# Minibinder substitutions against a nucleotidyltransferase domain

The target is a nucleotidyltransferase domain-containing protein from Eubacteriales, possibly a single domain of a longer chain.

Target sequence: MKTRTRLENGDVAGFVSTIKEVLSSFPSIAFAYLYGSALESLVVGDVDIAVYFEAAVPPEGQIDMTLSLSANLSAKLGLEVDVRTLNQSPVGYRFEVTGGELLFSRDEHLRSEFVERTWQEYFDFKPQMEQNLRDLLAP

The binder is a 79-residue, two-helix miniprotein.

Starting sequence: SEEEIKRLQAKLMLLEAILYGVDDLIIAVKFFMKEHPDDDEEGERADKLLEQLSKAEKEIKREMKEIVREIKEIKEEEQ

Backbone model:
Amino acid sequence: MKTRTRLENGDVAGFVSTIKEVLSSFPSIAFAYLYGSALESLVVGDVDIAVYFEAAVPPEGQIDMTLSLSANLSAKLGLEVDVRTLNQSPVGYRFEVTGGELLFSRDEHLRSEFVERTWQEYFDFKPQMEQNLRDLLAP
Amino acid sequence: SEEEIKRLQAKLMLLEAILYGVDDLIIAVKFFMKEHPDDDEEGERADKLLEQLSKAEKEIKREMKEIVREIKEIKEEEQ
Repeated sequence: MKTRTRLENGDVAGFVSTIKEVLSSFPSIAFAYLYGSALESLVVGDVDIAVYFEAAVPPEGQIDMTLSLSANLSAKLGLEVDVRTLNQSPVGYRFEVTGGELLFSRDEHLRSEFVERTWQEYFDFKPQMEQNLRDLLAP
Repeated sequence: SEEEIKRLQAKLMLLEAILYGVDDLIIAVKFFMKEHPDDDEEGERADKLLEQLSKAEKEIKREMKEIVREIKEIKEEEQ
């Protein structure tokens, strides 16, 4: 349920626009998504962002950049912003993220292939995942 | 020193891997509960698992932020 029920349209557009501008200024980021509770509640205070890096960026650089971006965007917006990497993320996480709102993409062929593979892998794995969860949750 | 920074970066990478596993499980449990709402006892156990996972997620994120701060301090002292 939304407290203050809804942010003004300008407020939502404003922080999304700022995030797009900041992230798209880094050529090493191929595409990015907004996902999670921010899509459902504009007053939650948590903003979840996922970015896909160009292949040339090594894992150490990816984590350094996402932590730096998280801090910078949080300070700039006065919100809790969490930026995460898509490149080596698990299929469940990728499925959640790619069902969110696309913020920008500079390589649509790469993004389209990533989404198709992610969703194919997720639905192939889903029956096993459900059985694993029933086993874990069993008394 | 460069050795200490490398050690801290290795710890960051390990924590990020753990964080992904925690987040993936959180997502999986949420989808499971959404699609199978009929079992109250199973739902209660899933809720408790989610609570534990969410606490772990927050703690891992806090530790990662502290490590980033430590790396920054070491770099500034060696300048």

The site spans the target's helical face around I63 and L67, the strand carrying D82 and R84, the stretch from S89 to E96, and the helix ending at L137. All structures and binding effects described here are computed, not measured.

Each round alters the working design, meaning the best binder so far, and is judged against it. Substituted residues always belong to the binder.

## Round 1: D23→N

D23, in helix 1, forms a salt bridge with target R84. Were the binder to carry D23→N, how would it fare?

Prediction: Likely worse, so D23 stays. The model cannot place the variant reliably. Asparagine may suffer because it gives up the charge pairing without adding nonpolar surface.

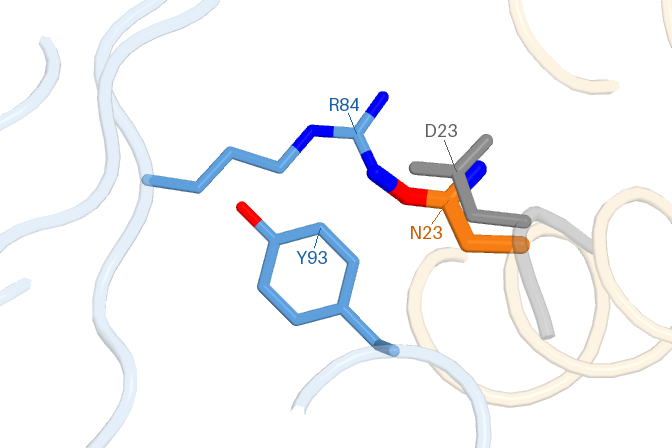
D23→N near target R84 and Y93, with the old side chain gray, the new one orange and target residues blue. Dashes in these pictures mark polar contacts in a single prediction; only those that persist from model to model count as bonds in the text.

## Round 2: F31→Y

F31, in helix 1, rests against target F95. Would the F31→Y variant bind better or worse?

Prediction: Better, and it becomes the working design. Y31 only grazes target Y122, which does not explain the gain. Keeping the ring while adding a hydroxyl may suit this partly polar patch.

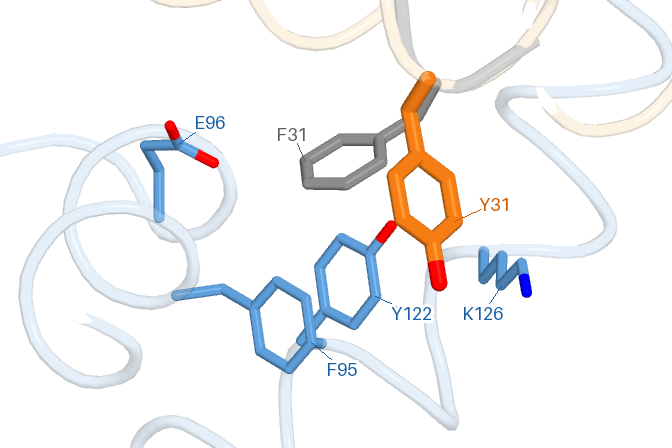
F31→Y beside target F95, E96, Y122 and K126.

## Round 3: E73→R

E73, in helix 2, has no lasting contact with the target. Is the binder improved by E73→R?

Prediction: It appears not; little changes, and E73 stays. Arginine finds no partner either, probably leaving the charge reversal too remote to matter.

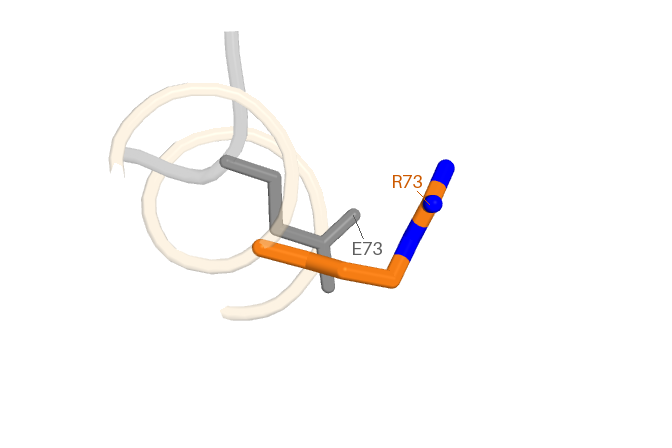
E73→R, with no target residue close enough to draw.

## Round 4: F32→D

F32, in helix 1, lies against target L133, R134 and L137. Is F32→D an upgrade for binding?

Prediction: No, it is a downgrade and is dropped. D32 reaches only L133. Binder V29 picks up that leucine too, while binder A28 loses target M129. A short, charged side chain probably covers this greasy surface poorly.

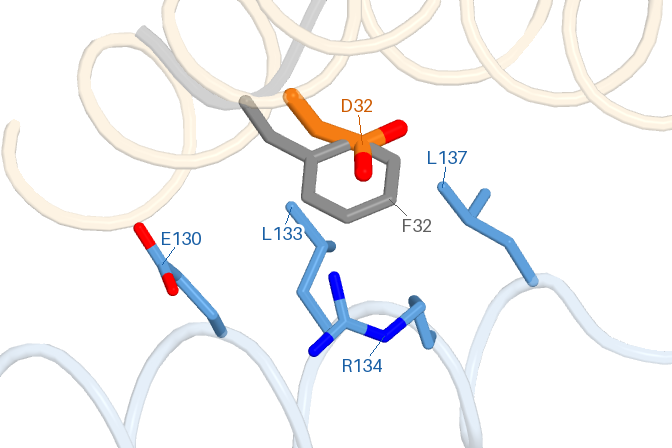
F32→D beside target E130, L133, R134 and L137.

## Round 5: D24→R

D24, in helix 1, touches target P90 and hydrogen-bonds to the backbone of G92 and Y93. Does D24→R favour or disfavour binding?

Prediction: It strongly disfavours binding, so D24 stays. No dependable bound arrangement emerges. Backbone NH groups at the start of a target helix welcome a small acceptor like aspartate, a role that bulky, positive arginine presumably cannot fill.

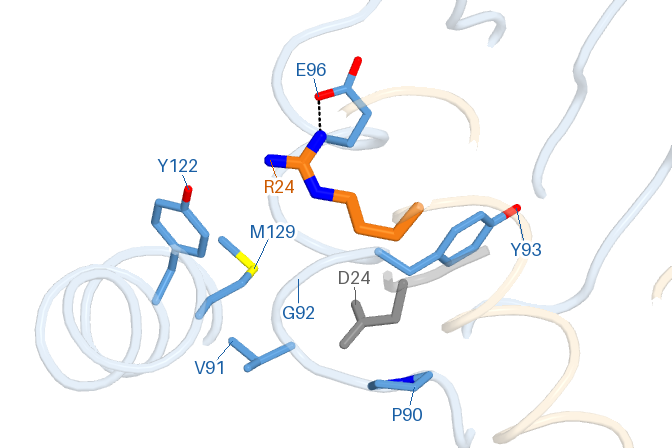
D24→R among target residues including P90, G92 and Y93.

## Round 6: Y20→F

Y20, in helix 1, contacts target R84, S89, P90 and Y93 and hydrogen-bonds to the T85 backbone. Is binding gained or reduced with Y20→F?

Prediction: Gained, and F20 joins Y31 in the working design. The ring keeps its neighbours and nestles against T85 without the hydrogen bond. That bond may not have repaid the cost of stripping water from the hydroxyl.

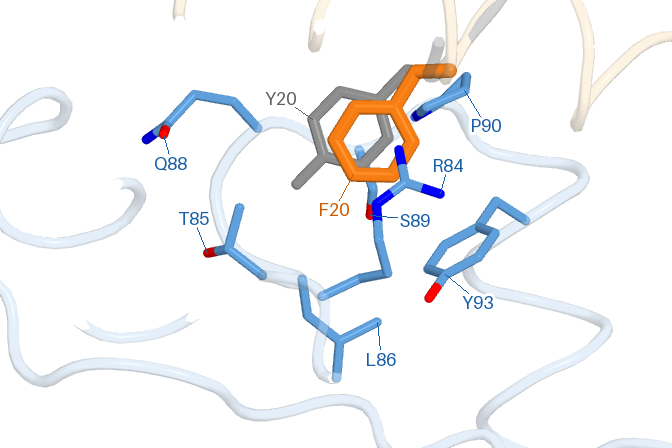
Y20→F beside target R84, T85, S89, P90 and Y93.

## Round 7: H36→L and L49→H

H36, in the binder's loop, hydrogen-bonds to target R134, while L49 in helix 2 brushes target L136 and L137. How would a binder carrying H36→L and L49→H fare?

Prediction: Likely far worse; neither is kept. Its position on the target becomes uncertain. Losing the loop's hydrogen bond or putting a polar ring beside leucines could be responsible, but the effects cannot be separated.

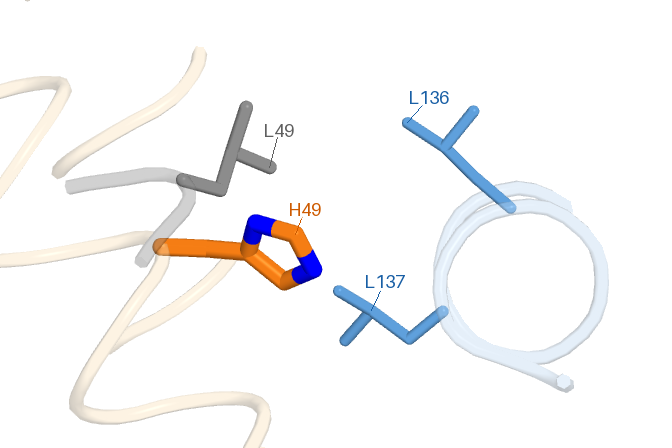
L49→H beside target L136 and L137.

## Round 8: D23→Q and R45→K

D23 pairs with target R84. R45, in helix 2, lies along target L137 and P139 and hydrogen-bonds to the L137 backbone. Would D23→Q with R45→K bind better or worse?

Prediction: Much worse, so both are discarded. Q23 makes a hydrogen bond to R84 in place of the salt bridge. K45 still touches L137 but bonds to the backbone of target A138, and binder E41 takes over P139. Either change could account for the decline.

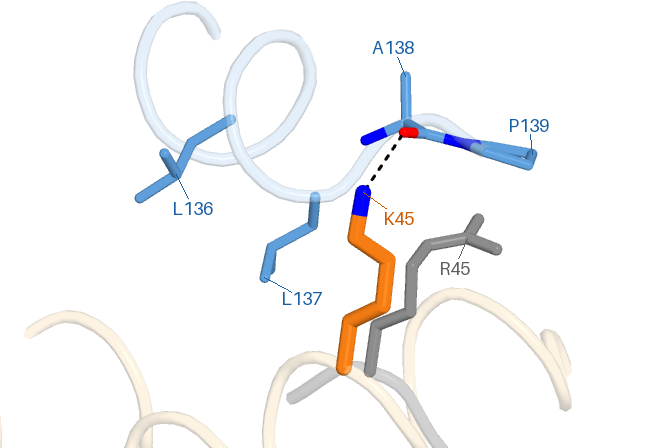
R45→K beside target L136, L137, A138 and P139.

## Round 9: K61→T

K61, in helix 2, forms salt bridges with target D46 and D82. Is the binder improved by K61→T?

Prediction: It appears not; binding worsens sharply, and K61 stays. T61 makes no sustained contact, probably lacking both the reach and the charge for this acidic patch. Binder M13 also loses target E60, and binder Y31 loses a hydrogen bond it has been making to target E96.

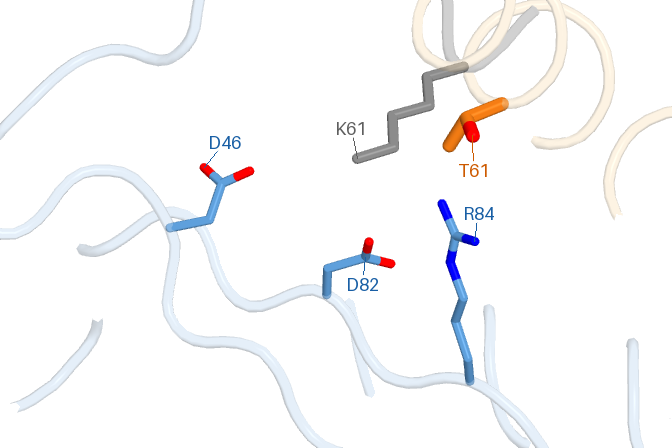
K61→T near target D46, D82 and R84.

## Round 10: Y31→D and R45→Q

Y31 now meets target F95 and hydrogen-bonds to E96, while R45 holds target L137 and P139. Is Y31→D with R45→Q an upgrade?

Prediction: No, it is a large downgrade and is set aside. D31 trades its partners for a hydrogen bond to target Y122. Q45 touches L137 without the backbone bond, leaving P139 to binder E41. Lost ring contact and a looser hold on the target's tail are both plausible causes.

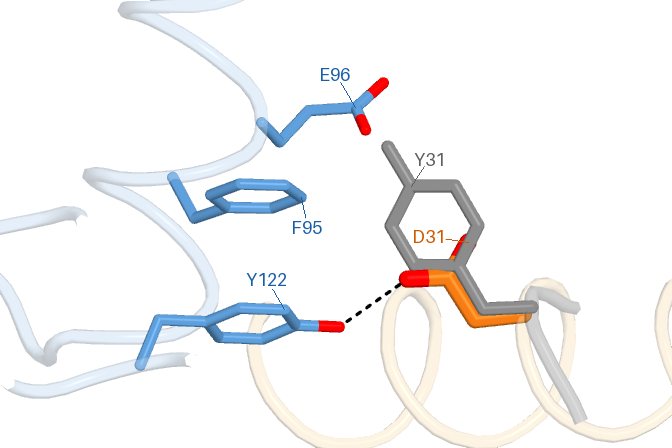
Y31→D beside target F95, E96 and Y122.

## Round 11: I18→Q

I18, in helix 1, makes no regular target contact. Does I18→Q favour or disfavour binding?

Prediction: It does neither, and I18 remains. Glutamine also stays clear of the target, which likely explains the tolerance.

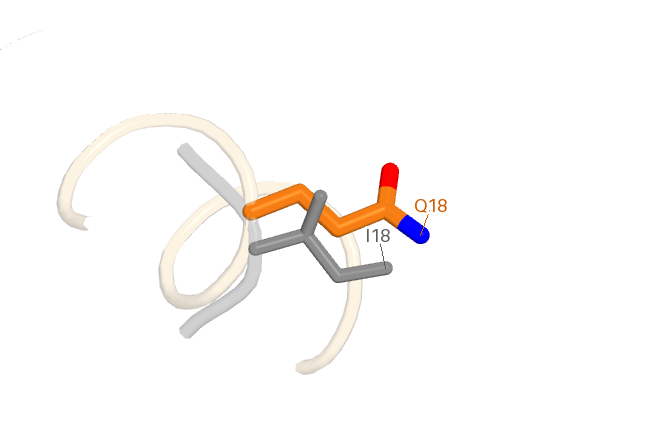
I18→Q, with no target residue near enough to show.

## Round 12: E42→N and L49→E

In helix 2, E42 lightly touches target R134 and L137, and L49 skims target L136 and L137. Is binding gained or reduced with E42→N and L49→E?

Prediction: Reduced; the pair is not retained. N42 keeps the same faint contacts, while E49 settles against L137. A charge beside that leucine may be costly, though neither substitution is isolated here.

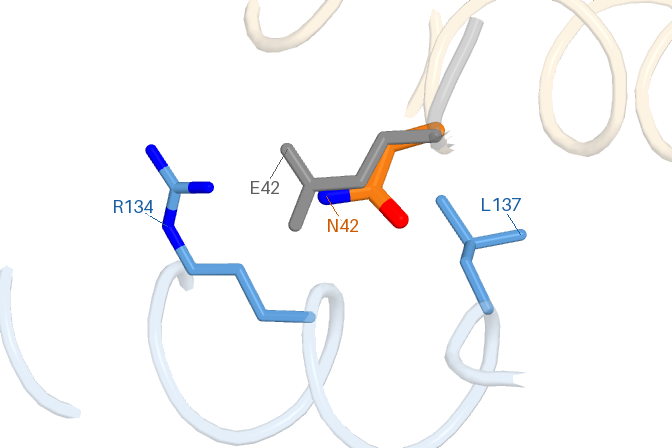
E42→N near target R134 and L137.

## Round 13: E35→T

E35, in helix 1, forms a salt bridge with target K126 but also sits near the like-charged E130. How would a binder carrying E35→T fare?

Prediction: Likely worse, so E35 stays. T35 only grazes E130, and binder Y31 gains contact with K126 while losing its bond to target E96. The salt bridge seems worth more than relief from the repulsion.

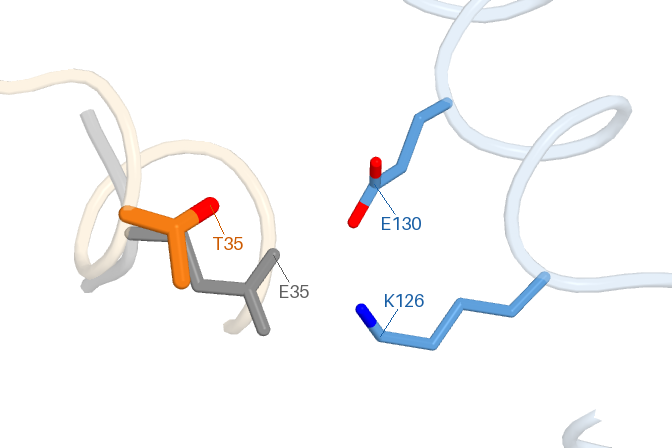
E35→T near target K126 and E130.

## Round 14: L25→I

L25, in helix 1, makes glancing contact with target L133. Would L25→I bind better or worse?

Prediction: About the same, and L25 is retained. I25 loses that contact, which probably contributes little. Elsewhere, binder I27 gains target G92, and binder K61 loses its bridge to target D46.

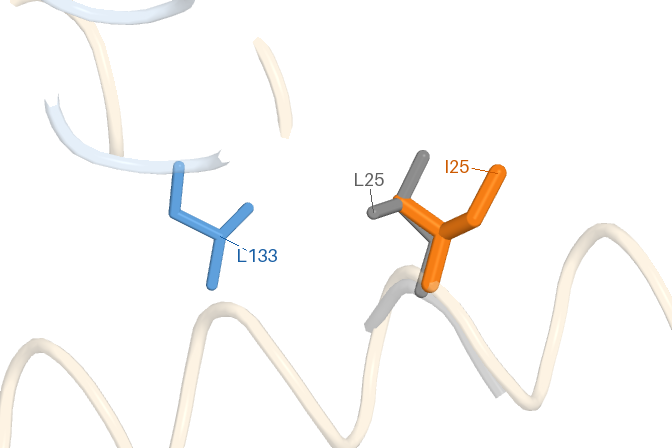
L25→I near target L133.

## Round 15: E42→L

E42 sits at the fringe of target R134 and L137. Is the binder improved by E42→L?

Prediction: It appears not; binding is similar, and E42 stays. L42 leans on L137 as binder A46 loses it, so the changes may cancel. Binder I27 again meets target G92.

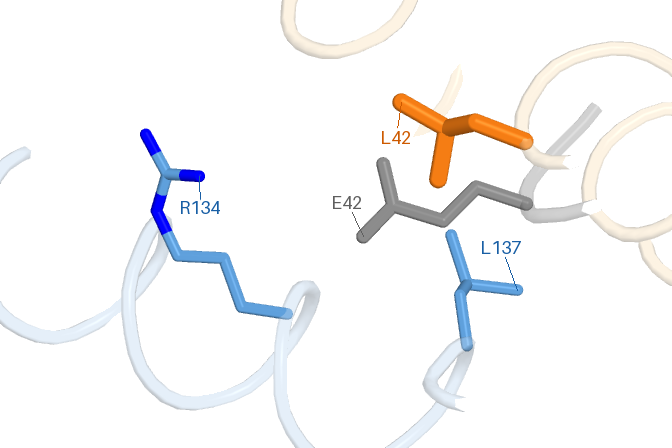
E42→L near target R134 and L137.

## Round 16: F20→W and E41→A

F20 sits among target R84, T85, S89, P90 and Y93, whereas E41 in helix 2 has no stable partner. Is F20→W with E41→A an upgrade?

Prediction: No, it is a downgrade, and both are dropped. W20 touches the same residues, A41 remains uninvolved, and binder K61 loses target D46. The larger ring may fit awkwardly, but the contacts do not settle the cause.

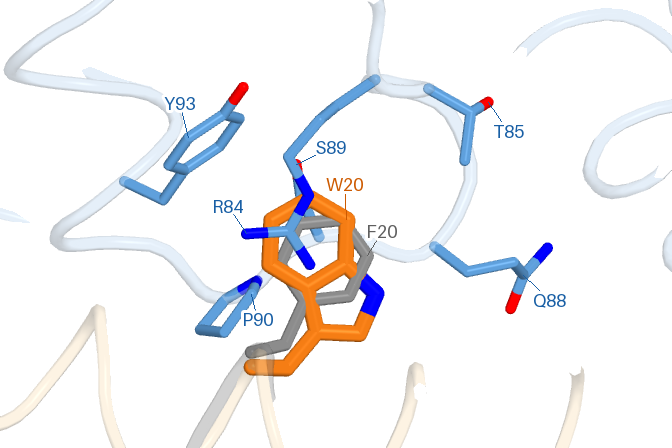
F20→W beside target R84, T85, S89, P90 and Y93.

## Round 17: A46→G

Binder A46, in helix 2, sits against target L137. Does A46→G favour or disfavour binding?

Prediction: It does neither, so A46 stays. Glycine hardly reaches L137, but binder R45 gains contact and a backbone hydrogen bond with target A138, and binder E41 meets target P139. These may offset the missing methyl group.

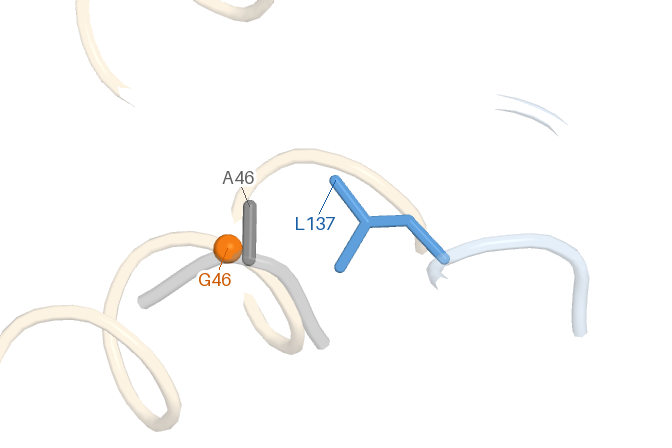
A46→G beside target L137.

## Round 18: A28→R

A28, in helix 1, contacts target M129. Is binding gained or reduced with A28→R?

Prediction: Neither, and A28 is kept. R28 preserves the contact, perhaps through the nonpolar part of its side chain, but finds no salt bridge. Binder I27 adds contact with target G92.

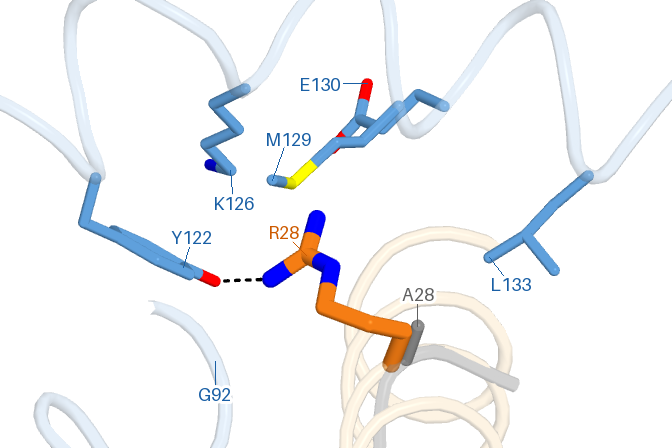
A28→R among target residues including K126, M129, E130 and L133.

## Round 19: D23→L and V68→H

D23 forms its salt bridge with target R84, and V68 in helix 2 touches target L67. How would a binder carrying D23→L and V68→H fare?

Prediction: Likely far better, and both enter the working design. L23 lies against target Y93 instead of pairing with R84, and binder F20 also loses R84. H68 keeps target L67, adds S68 and hydrogen-bonds to D64.

Unlike the amides tried at position 23, leucine may replace the salt bridge with useful nonpolar contact, while histidine appears to suit a mixed polar and greasy patch. Neither is tested alone, so the credit belongs to the pair.

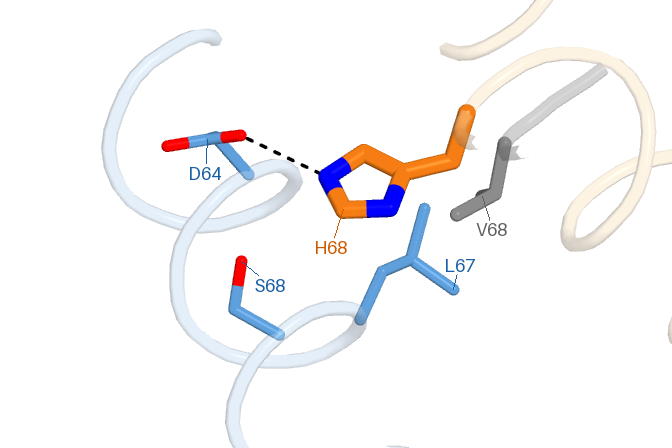
V68→H beside target D64, L67 and S68.

## The final design

The best design overall carries Y20→F, D23→L, F31→Y and V68→H. It is predicted to bind far better than the starting design, with a confidently modelled interface.

Final sequence: SEEEIKRLQAKLMLLEAILFGVLDLIIAVKYFMKEHPDDDEEGERADKLLEQLSKAEKEIKREMKEIHREIKEIKEEEQ

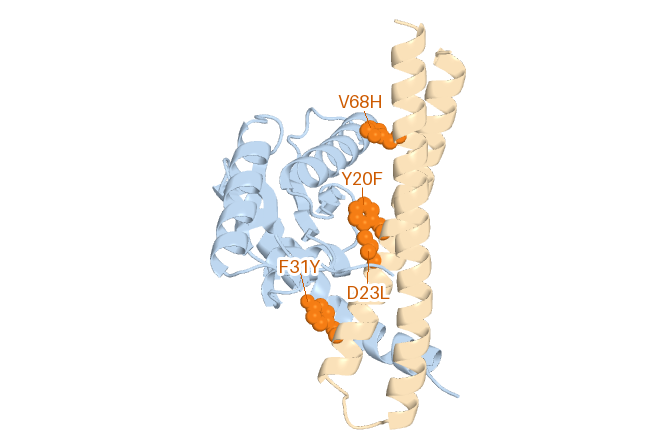
The final complex, with the target pale blue, the binder pale orange and side chains that differ from the start as orange spheres.

## What this target wants

Along binder helix 1, the predictions favor phenylalanine at 20 against target P90 and Y93, aspartate at 24 for the G92 and Y93 backbone, tyrosine at 31 for F95 and E96, and phenylalanine at 32 over L133 and L137. Glutamate at 35 supplies a partner for target K126.

Along helix 2, they favor lysine at 61 facing target D82. Histidine at 68 is favored together with leucine at 23. Arginine at 45 seems worth keeping beside target L137, although it is only ever replaced alongside another residue.

The predictions argue against arginine at 24, aspartate at 32, asparagine at 23, and threonine at 35 or 61. The single substitutions tried at binder positions 18, 25, 28, 42, 46 and 73 make little modelled difference.